Side-chain replacements in an antibody Fv against a DUF433 protein

The target was a bacterial DUF433 domain-containing protein: MGQVTRITVDPNMCGGRPCIRGLRVRVKDVLEMLASGMTREEILKDFPYLETEDITATLEYAAMQVDHPILQAA

The starting Fv, with heavy chain (HC) and light chain (LC) each numbered sequentially: VH: QVQLQQSGAELVKPGASVKLSCTPSGFTVTDLFIQWVKQRPEQGLEWIGRIDAFYDFSKYDPKFQGKATITADTSSNTAYLQLSSLTSEDTAVYYCASPSDEYAPFSPFEYWGQGTTVTVSS VL: DIEMTQSPSSLGVSVGEKVTMSCKSSQNLGNGVFSTKRLAWYQQKPGQSPKLLIYWASTRYSGVPDRFTGTGSGTDFTLTISSVKAEDLAVYYCQQRIRSPITFGAGTKLELK

This is the structural model for those sequences.
């Protein structure tokens, strides 16, 4: 529920890419760490300003992105 | 273009401390994950750690905990490496390095400073 | 910690020869889409700072001649110089960035005869 609201998009932050709670950590960065085999515990140790719920939020956000129709800009 | 300018050579006595600097141009220090690398004479490269200056958080190789302290000062746009309780094993060239992608701490080290030689002698 | 093992420690070659050097990680650096993104090669000429040569295991950094080729995945990686030039005299280091602490191989020193 509140996990997806942890994802922020600000054109002046992270090059306008999805980030976590206005932090300078992109959703992409967390997903790449998970894909490389890092555990949640290892990620939080490397980035202690992240929370367990942030990692869940990136996964939920990614799931939503792949489940939605792809809309093309005119 | 990121350029990393490091402070000059240091000749120091055993037991002393030294503080080395690394100043980026083209970026603010808070936009980068500044890395520090040690190279002893005729030896390879050892990663010491990195700093996320925006959040004032440093990550170290456990081998350097207690020896190295990595900090940054946003007002001077400079990252620092402090080495304490110097011994002959600390005699080395120390590099700062930075990835090109300011948000990807595991990106390759694209930019390297010129290195600072620290010589510990009695 | 992930240990990076390079071999040989040094080799002597003549200009124009093909050179192959090895880098092996103690842990798998990934096999999927992401399998090779965390392996890099650096070149360090005498008296100089290291320079990024190859990233993502096989992608040449800007300005790197095409005689330099990186290959490999998983635990086994190779750097090849197809026709060595005199300016290639250097030590070559591999680096993993999949886990902290970031680690380098001990280097392969290329010496010209």
């Amino acid at each position: 529920m509140g996990q997806v609201t942890r994802i922020t998009v600000d054109p002046n932050m992270c090059g306008g890419r999805p980030c976590i709670r206005g932090l300078r950590v992109r959703v992409k960065d967390v997903l790449e760490m998970l894909a490389s085999g890092m555990t949640r515990e290892e990620i939080l140790k490397d980035f202690p300003y992240l929370e367990t719920e942030d990692i869940t939020a990136t996964l939920e956000y990614a799931a939503m992105q792949v489940d939605h129709p792809i809309l093309q800009a005119a | 273009q990121v350029q990393l300018q490091q402070s000059g050579a240091e000749l120091v006595k055993p037991g002393a401390s030294v503080k080395l600097s690394c100043t980026p141009s083209g970026f603010t220090v808070t936009d980068l994950f500044i890395q520090w690398v040690k190279q002893r004479p005729e030896q390879g490269l050892e990663w010491i750690g990195r700093i996320d200056a925006f959040y004032d958080f440093s990550k170290y190789d456990p081998k350097f905990q207690g020896k190295a302290t990595i900090t940054a000062d946003t007002s001077s746009n400079t990252a620092y490496l402090q080495l304490s309780s110097l011994t002959s094993e600390d005699t080395a060239v120390y590099y700062c390095a930075s990835p090109s992608d300011e948000y990807a701490p595991f990106s390759p080290f694209e930019y390297w400073g010129q290195g600072t030689t620290v010589t510990v002698s009695s | 910690d992930i240990e990076m093992t390079q071999s040989p420690s040094s080799l002597g070659v003549s200009v124009g020869e093909k050179v192959t050097m090895s880098c092996k990680s103690s842990q798998n650096l990934g096999n999927g889409v992401f399998s090779t993104k965390r392996l890099a090669w650096y070149q360090q000429k005498p008296g100089q700072s290291p320079k990024l040569l190859i990233y993502w295991a096989s992608t040449r950094y800007s300005g790197v001649p095409d005689r330099f080729t990186g290959t490999g995945s998983g635990t086994d990686f190779t750097l090849t110089i197809s026709s060595v030039k005199a300016e290639d005299l250097a030590v070559y280091y591999c680096q993993q960035r999949i886990r902290s602490p970031i680690t380098f191989g001990a280097g392969t020193k290329l010496e010209l005869k």

None of these binders was made or assayed; all structures and binding effects are predictions.

The LC I98V change, in CDR-L3, was predicted to be neutral for binding. Isoleucine had rested against target S36, whereas valine, one carbon shorter, only grazed S36 and M38. That small contact apparently contributed little, and the starting design remained the reference.

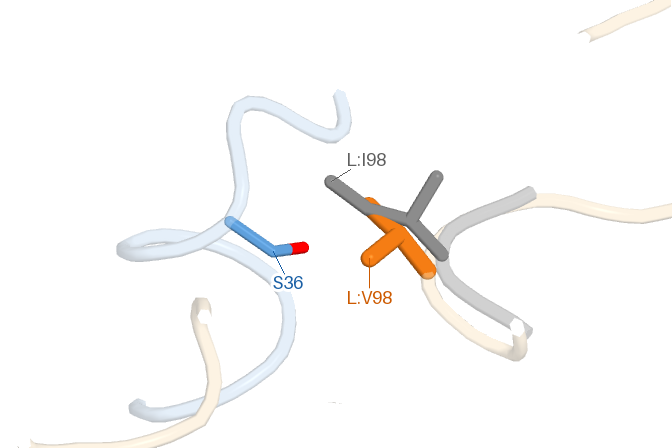
LC I98V beside target S36, with the old side chain gray, the new one orange and target residues blue. Here and below, any dashes link polar atoms that lie close in one sampled model; only those that persist from model to model count as bonds in the text.

With HC T30N applied in CDR-H1, predicted binding was maintained. The threonine had formed a backbone hydrogen bond with target R24, while asparagine merely brushed that residue. The bond seemed dispensable, and the reference stood.

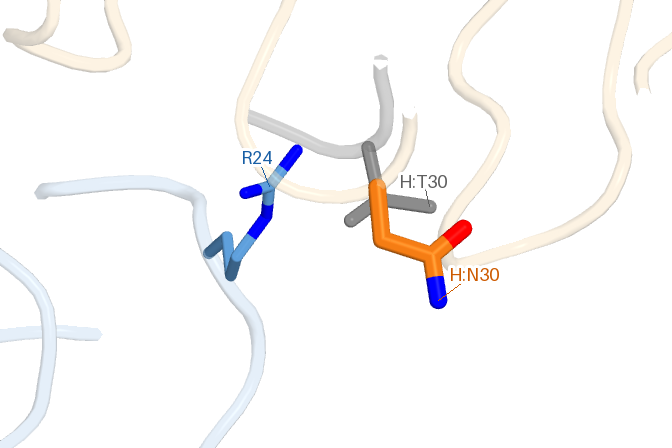
HC T30N near target R24.

The modelled affinity conferred by HC F33M roughly equalled that of the reference. Neither the aromatic ring nor the flexible methionine made lasting contact with the target from this CDR-H1 position. The replacement was not kept.

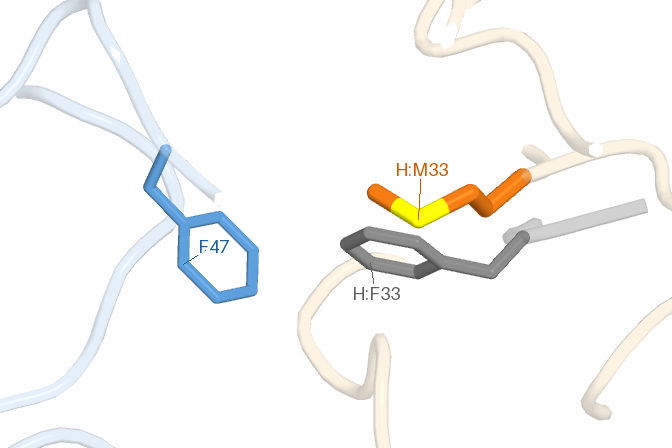
HC F33M with target F47.

Together, HC E102D, HC S107G and LC R38K were computed to be neutral for binding. In CDR-H3, the shortened acid stayed peripheral and position 107 stayed clear of the target. In CDR-L1, lysine formed a salt bridge with target E32, which arginine had only skimmed. Elsewhere, gains included a hydrogen bond from LC T36 to target K28, but HC F54 left target R24 and LC R99 lost its bond to the target G37 backbone. Gains and losses may have cancelled, and the reference was unchanged.

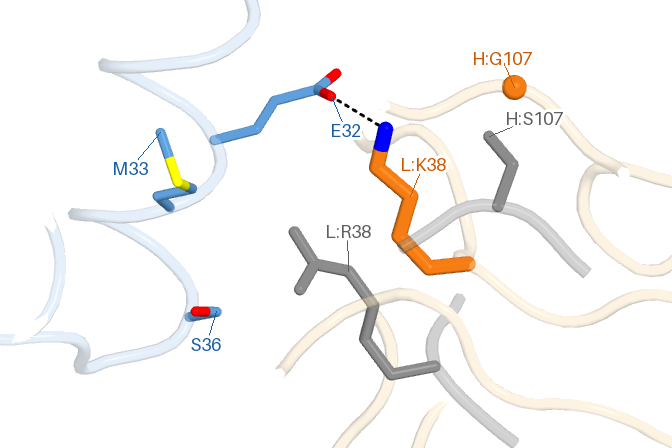
LC R38K and HC S107G with target E32, M33 and S36.

The binder was next altered by LC F34Y in CDR-L1, and its predicted grip stayed as it was. Phenylalanine had leaned on target E32, while tyrosine found no stable partner. A ring against this charged helix residue seemed to offer little, and the mutant was set aside.

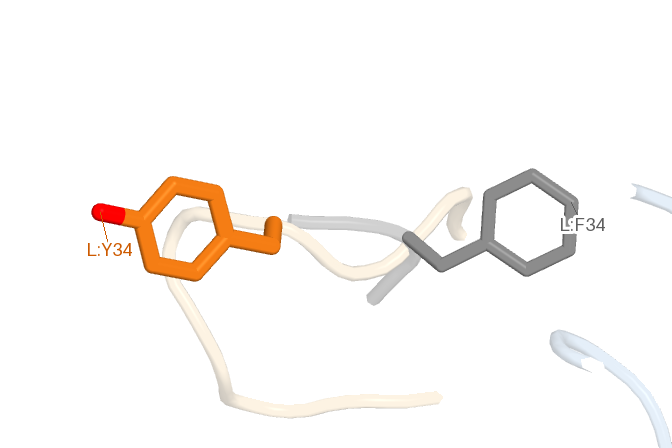
LC F34Y, with the old binder overlaid on the new pose and no target residue near enough to draw.

Relative to the reference, HC Y55N in CDR-H2 was predicted to favor complex formation. Tyrosine had lain against target L23 and Y49 and hydrogen-bonded to the R24 backbone; asparagine retained only the Y49 contact. The contacts alone did not explain the gain, though a small polar side chain may fit more easily beside these target loops. This mutant became the reference.

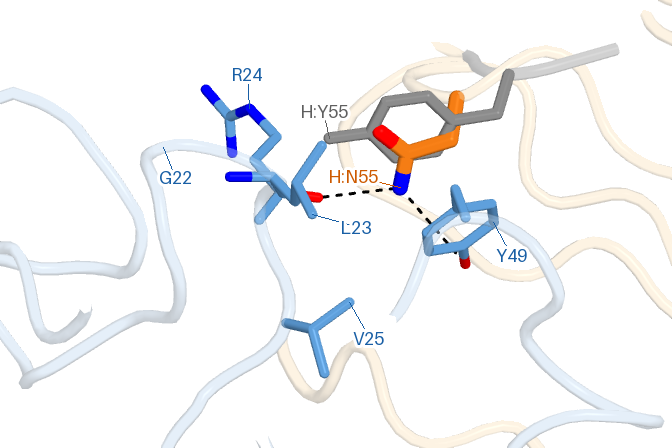
HC Y55N among target G22, L23, R24, V25 and Y49.

The HC F106Y change in CDR-H3 was neutral for computed binding. Tyrosine preserved the ring's contact with target M33, reached F47 and added a hydrogen bond to D46. A new hydrogen bond must repay the cost of stripping water from both partners, which may be why this one brought no benefit. The reference kept phenylalanine.

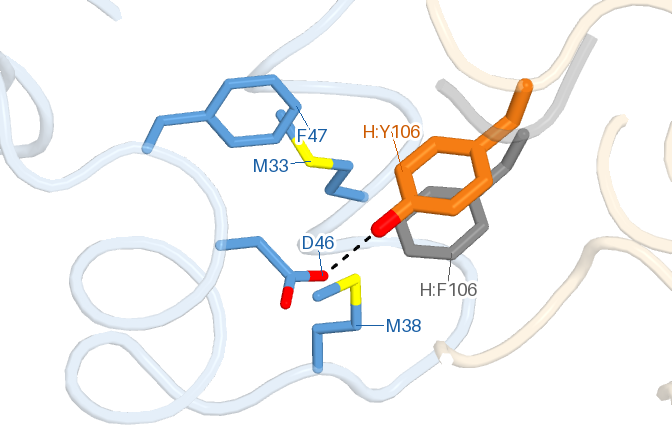
HC F106Y with target M33, M38, D46 and F47.

With HC F57Q, LC I98L and LC R99G applied, predicted binding was greatly reduced. In CDR-H2, phenylalanine had covered target P48 and Y49, but glutamine reached only Y49. In CDR-L3, leucine contacted target M38 instead of S36. Glycine gave up everything the arginine had supplied: hydrogen bonds to the target backbone at S36 and G37, contact with M38 and a salt bridge with E42. The pose shifted, and HC K59 lost its salt bridge with target D46. Removing the arginine was a plausible cause, although no mutant isolated it. All three replacements were dropped.

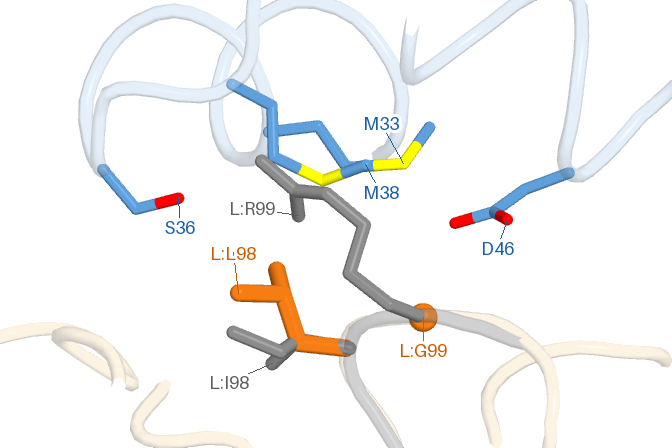
LC R99G and LC I98L with target M33, S36, M38 and D46, the old binder overlaid on the new pose.

The predicted affinity conferred by HC F57L, LC S35V and LC I98V trailed far behind that of the reference. Leucine still contacted target P48 and Y49, though without a flat aromatic face. In CDR-L1, valine could not reproduce the serine's hydrogen bond to target E32. LC V98 scarcely reached target S36, and LC R99 lost its bond to the G37 backbone. Since LC I98V alone had been neutral earlier, suspicion fell on the other two replacements or on the combination. None was kept.

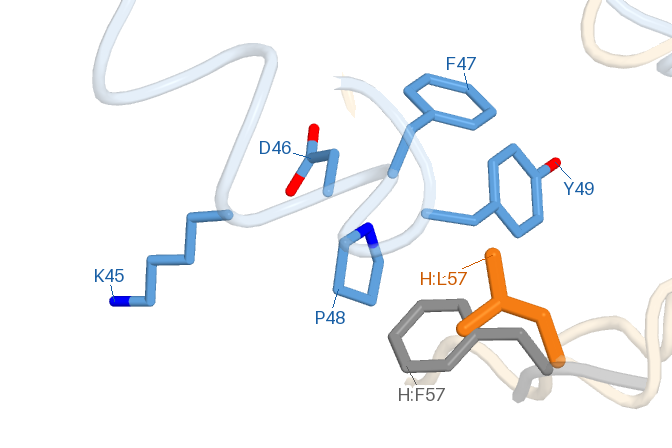
HC F57L with target K45, D46, F47, P48 and Y49.

The CDR-H2 combination of HC R50S, HC D52F and HC F54Y was strongly unfavorable for modelled binding. The arginine had been at the edge of target D46, the aspartate had hydrogen-bonded to Y49, and the phenylalanine had rested on M13 and R24. None of the new residues held a contact, the pose moved, and HC N55 also lost target Y49. A bulky ring in place of a small hydrogen-bond acceptor could have displaced the loop, but the individual effects were not separable. The reference stood.

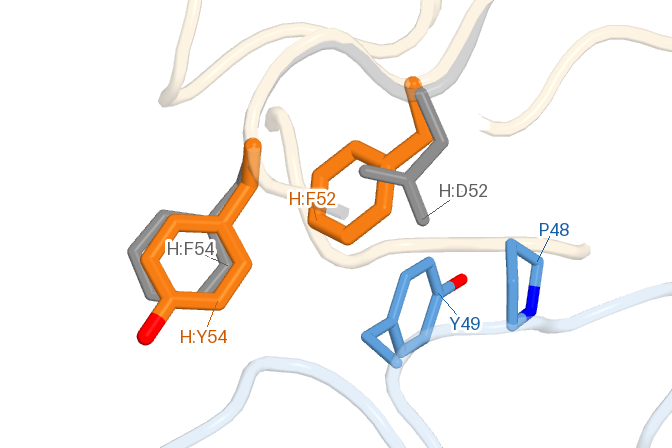
HC F54Y and HC D52F with target P48 and Y49, the old binder overlaid on the new pose.

The binder was then altered by HC E102D alone, which left its predicted grip unchanged. Glutamate had no persistent partner in this reference, and aspartate only approached target R17 and R26. Despite the complementary charges, no salt bridge formed, and the replacement was not adopted.

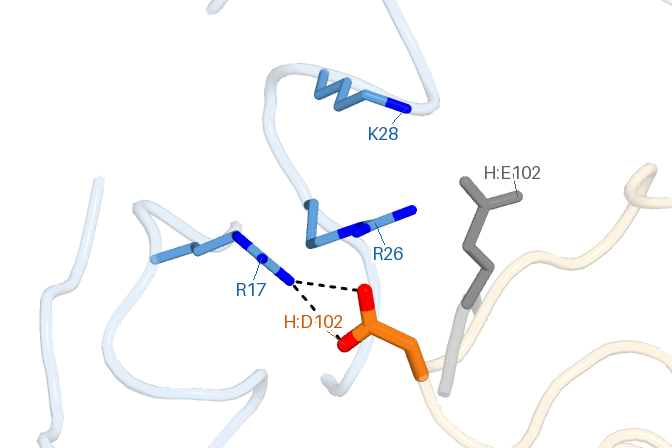
HC E102D near target R17, R26 and K28.

Relative to the reference, HC T30K seemed to leave modelled complex formation unaffected. Threonine and lysine both just brushed target R24. As with asparagine earlier, this peripheral position appeared tolerant, even of a positive charge. Threonine stayed.

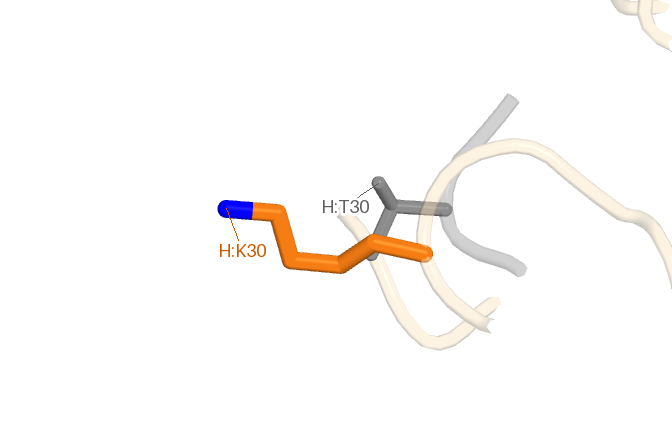
HC T30K, with no target residue close enough to draw.

The HC P105A change in CDR-H3 was predicted to help binding. Proline and alanine both sat against target F47, so no new partner accounted for the gain. Removing the proline ring may have let the loop settle better while a methyl group preserved the nonpolar contact. This mutant became the reference.

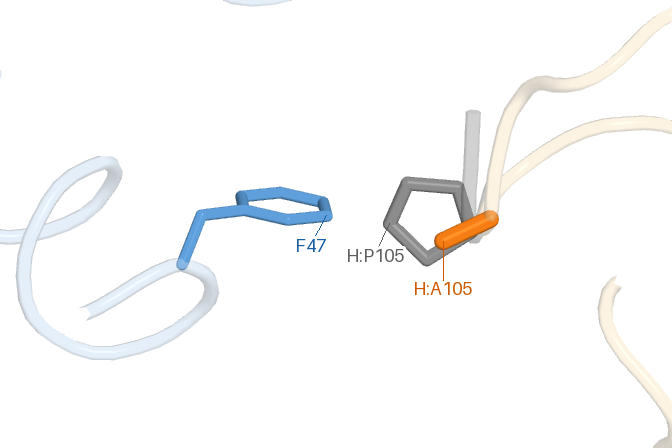
HC P105A against target F47.

With HC S58A, HC E102P and LC N31G applied, predicted binding was enhanced. HC position 58 in CDR-H2 and LC position 31 in CDR-L1 had no lasting target contact before or after. At HC position 102, a glancing contact with target R26 gave way to one with R24. Elsewhere, LC R99 gained a hydrogen bond to the target S36 backbone, while LC T36 left target A35. Proline restricts a backbone and glycine frees it, so loop shape may have mattered, but no single replacement could be credited. All three entered the reference.

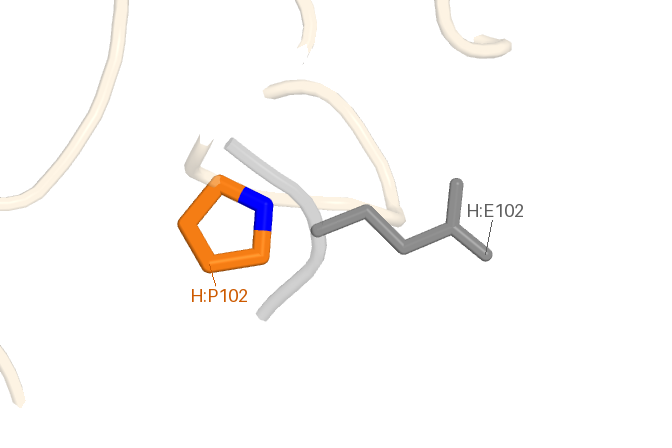
HC E102P, with the old binder overlaid on the new pose and no target residue within drawing range.

The computed affinity conferred by HC Y103D fell far below that of the reference. This CDR-H3 tyrosine had lain against target C14, R24 and R26. Aspartate kept C14, hydrogen-bonded to the G15 backbone and formed a salt bridge with R24. Further salt bridges appeared nearby, but HC R50 lost its bridge to target D46, HC F106 left M38, and LC R99 lost its bond to S36. Added charge pairs apparently could not substitute for a broad ring lying against arginines. Tyrosine was retained.

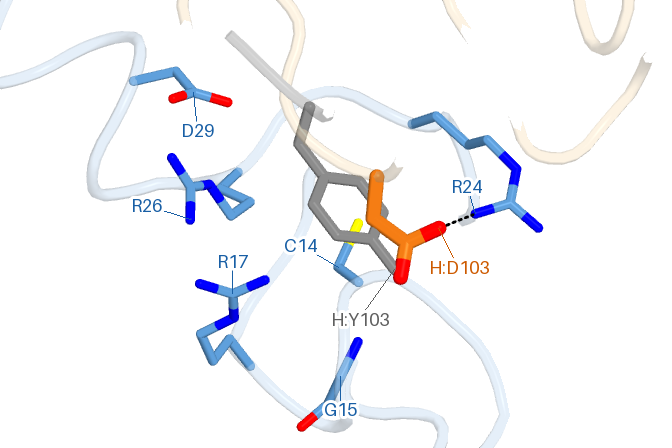
HC Y103D among target C14, G15, R17, R24, R26 and D29.

LC I98V, tried again on the current reference, was neutral for predicted binding. Valine again traded the isoleucine's contact with target S36 for faint ones with S36 and M38, and LC R99 lost its bond to the S36 backbone. Neither loss seemed costly, and the reference stood.

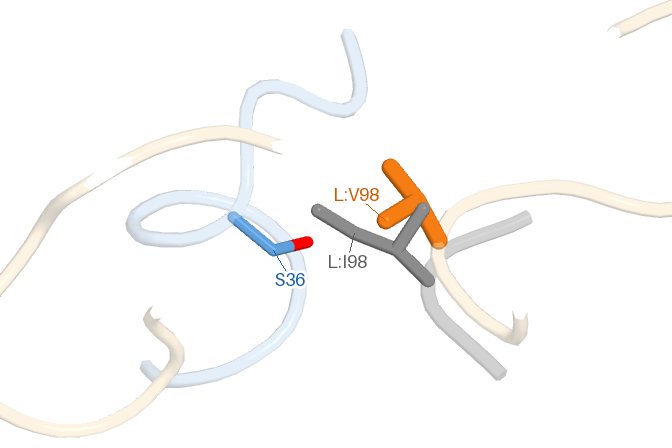
LC I98V next to target S36.

The best design carried HC Y55N, HC S58A, HC E102P, HC P105A and LC N31G. It was predicted to bind far better than the starting Fv, with moderate confidence in the modelled interface.

Its sequence was: VH: QVQLQQSGAELVKPGASVKLSCTPSGFTVTDLFIQWVKQRPEQGLEWIGRIDAFNDFAKYDPKFQGKATITADTSSNTAYLQLSSLTSEDTAVYYCASPSDPYAAFSPFEYWGQGTTVTVSS VL: DIEMTQSPSSLGVSVGEKVTMSCKSSQNLGGGVFSTKRLAWYQQKPGQSPKLLIYWASTRYSGVPDRFTGTGSGTDFTLTISSVKAEDLAVYYCQQRIRSPITFGAGTKLELK

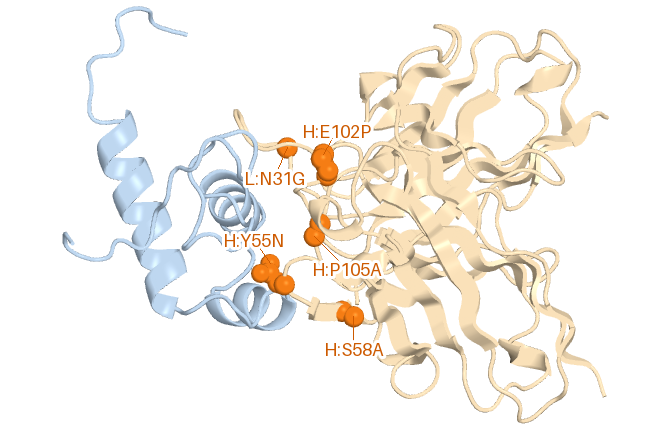
The whole final complex, with the target pale blue, the binder pale orange and side chains differing from the start as orange spheres.

For this target, the predictions favored an aromatic ring at HC 103, against target C14, R24 and R26. They also favored small residues at two contact sites: asparagine at HC 55, which in the final model touched target Y49 and hydrogen-bonded to the L23 backbone, and alanine at HC 105, against target F47. Either phenylalanine or tyrosine served at HC 106, beside target M33.

Other preferences rested on combined replacements and were less certain: phenylalanine at HC 54 against target M13, L23 and R24, phenylalanine at HC 57 over P48 and Y49, aspartate at HC 52 bonded to Y49, and arginine at LC 99 spanning S36, G37, M38 and E42. Salt bridges completed the modelled interface, joining HC R50 and HC K59 to target D46, HC D101 to target R26, and LC R38 to target E32.

HC 30, HC 33, LC 34 and LC 98 tolerated the single replacements tried without predicted gain. The models argued against exchanging the HC 103 ring for an acid, replacing several contacting CDR-H2 residues at once, or assuming that extra polar contacts mean tighter binding.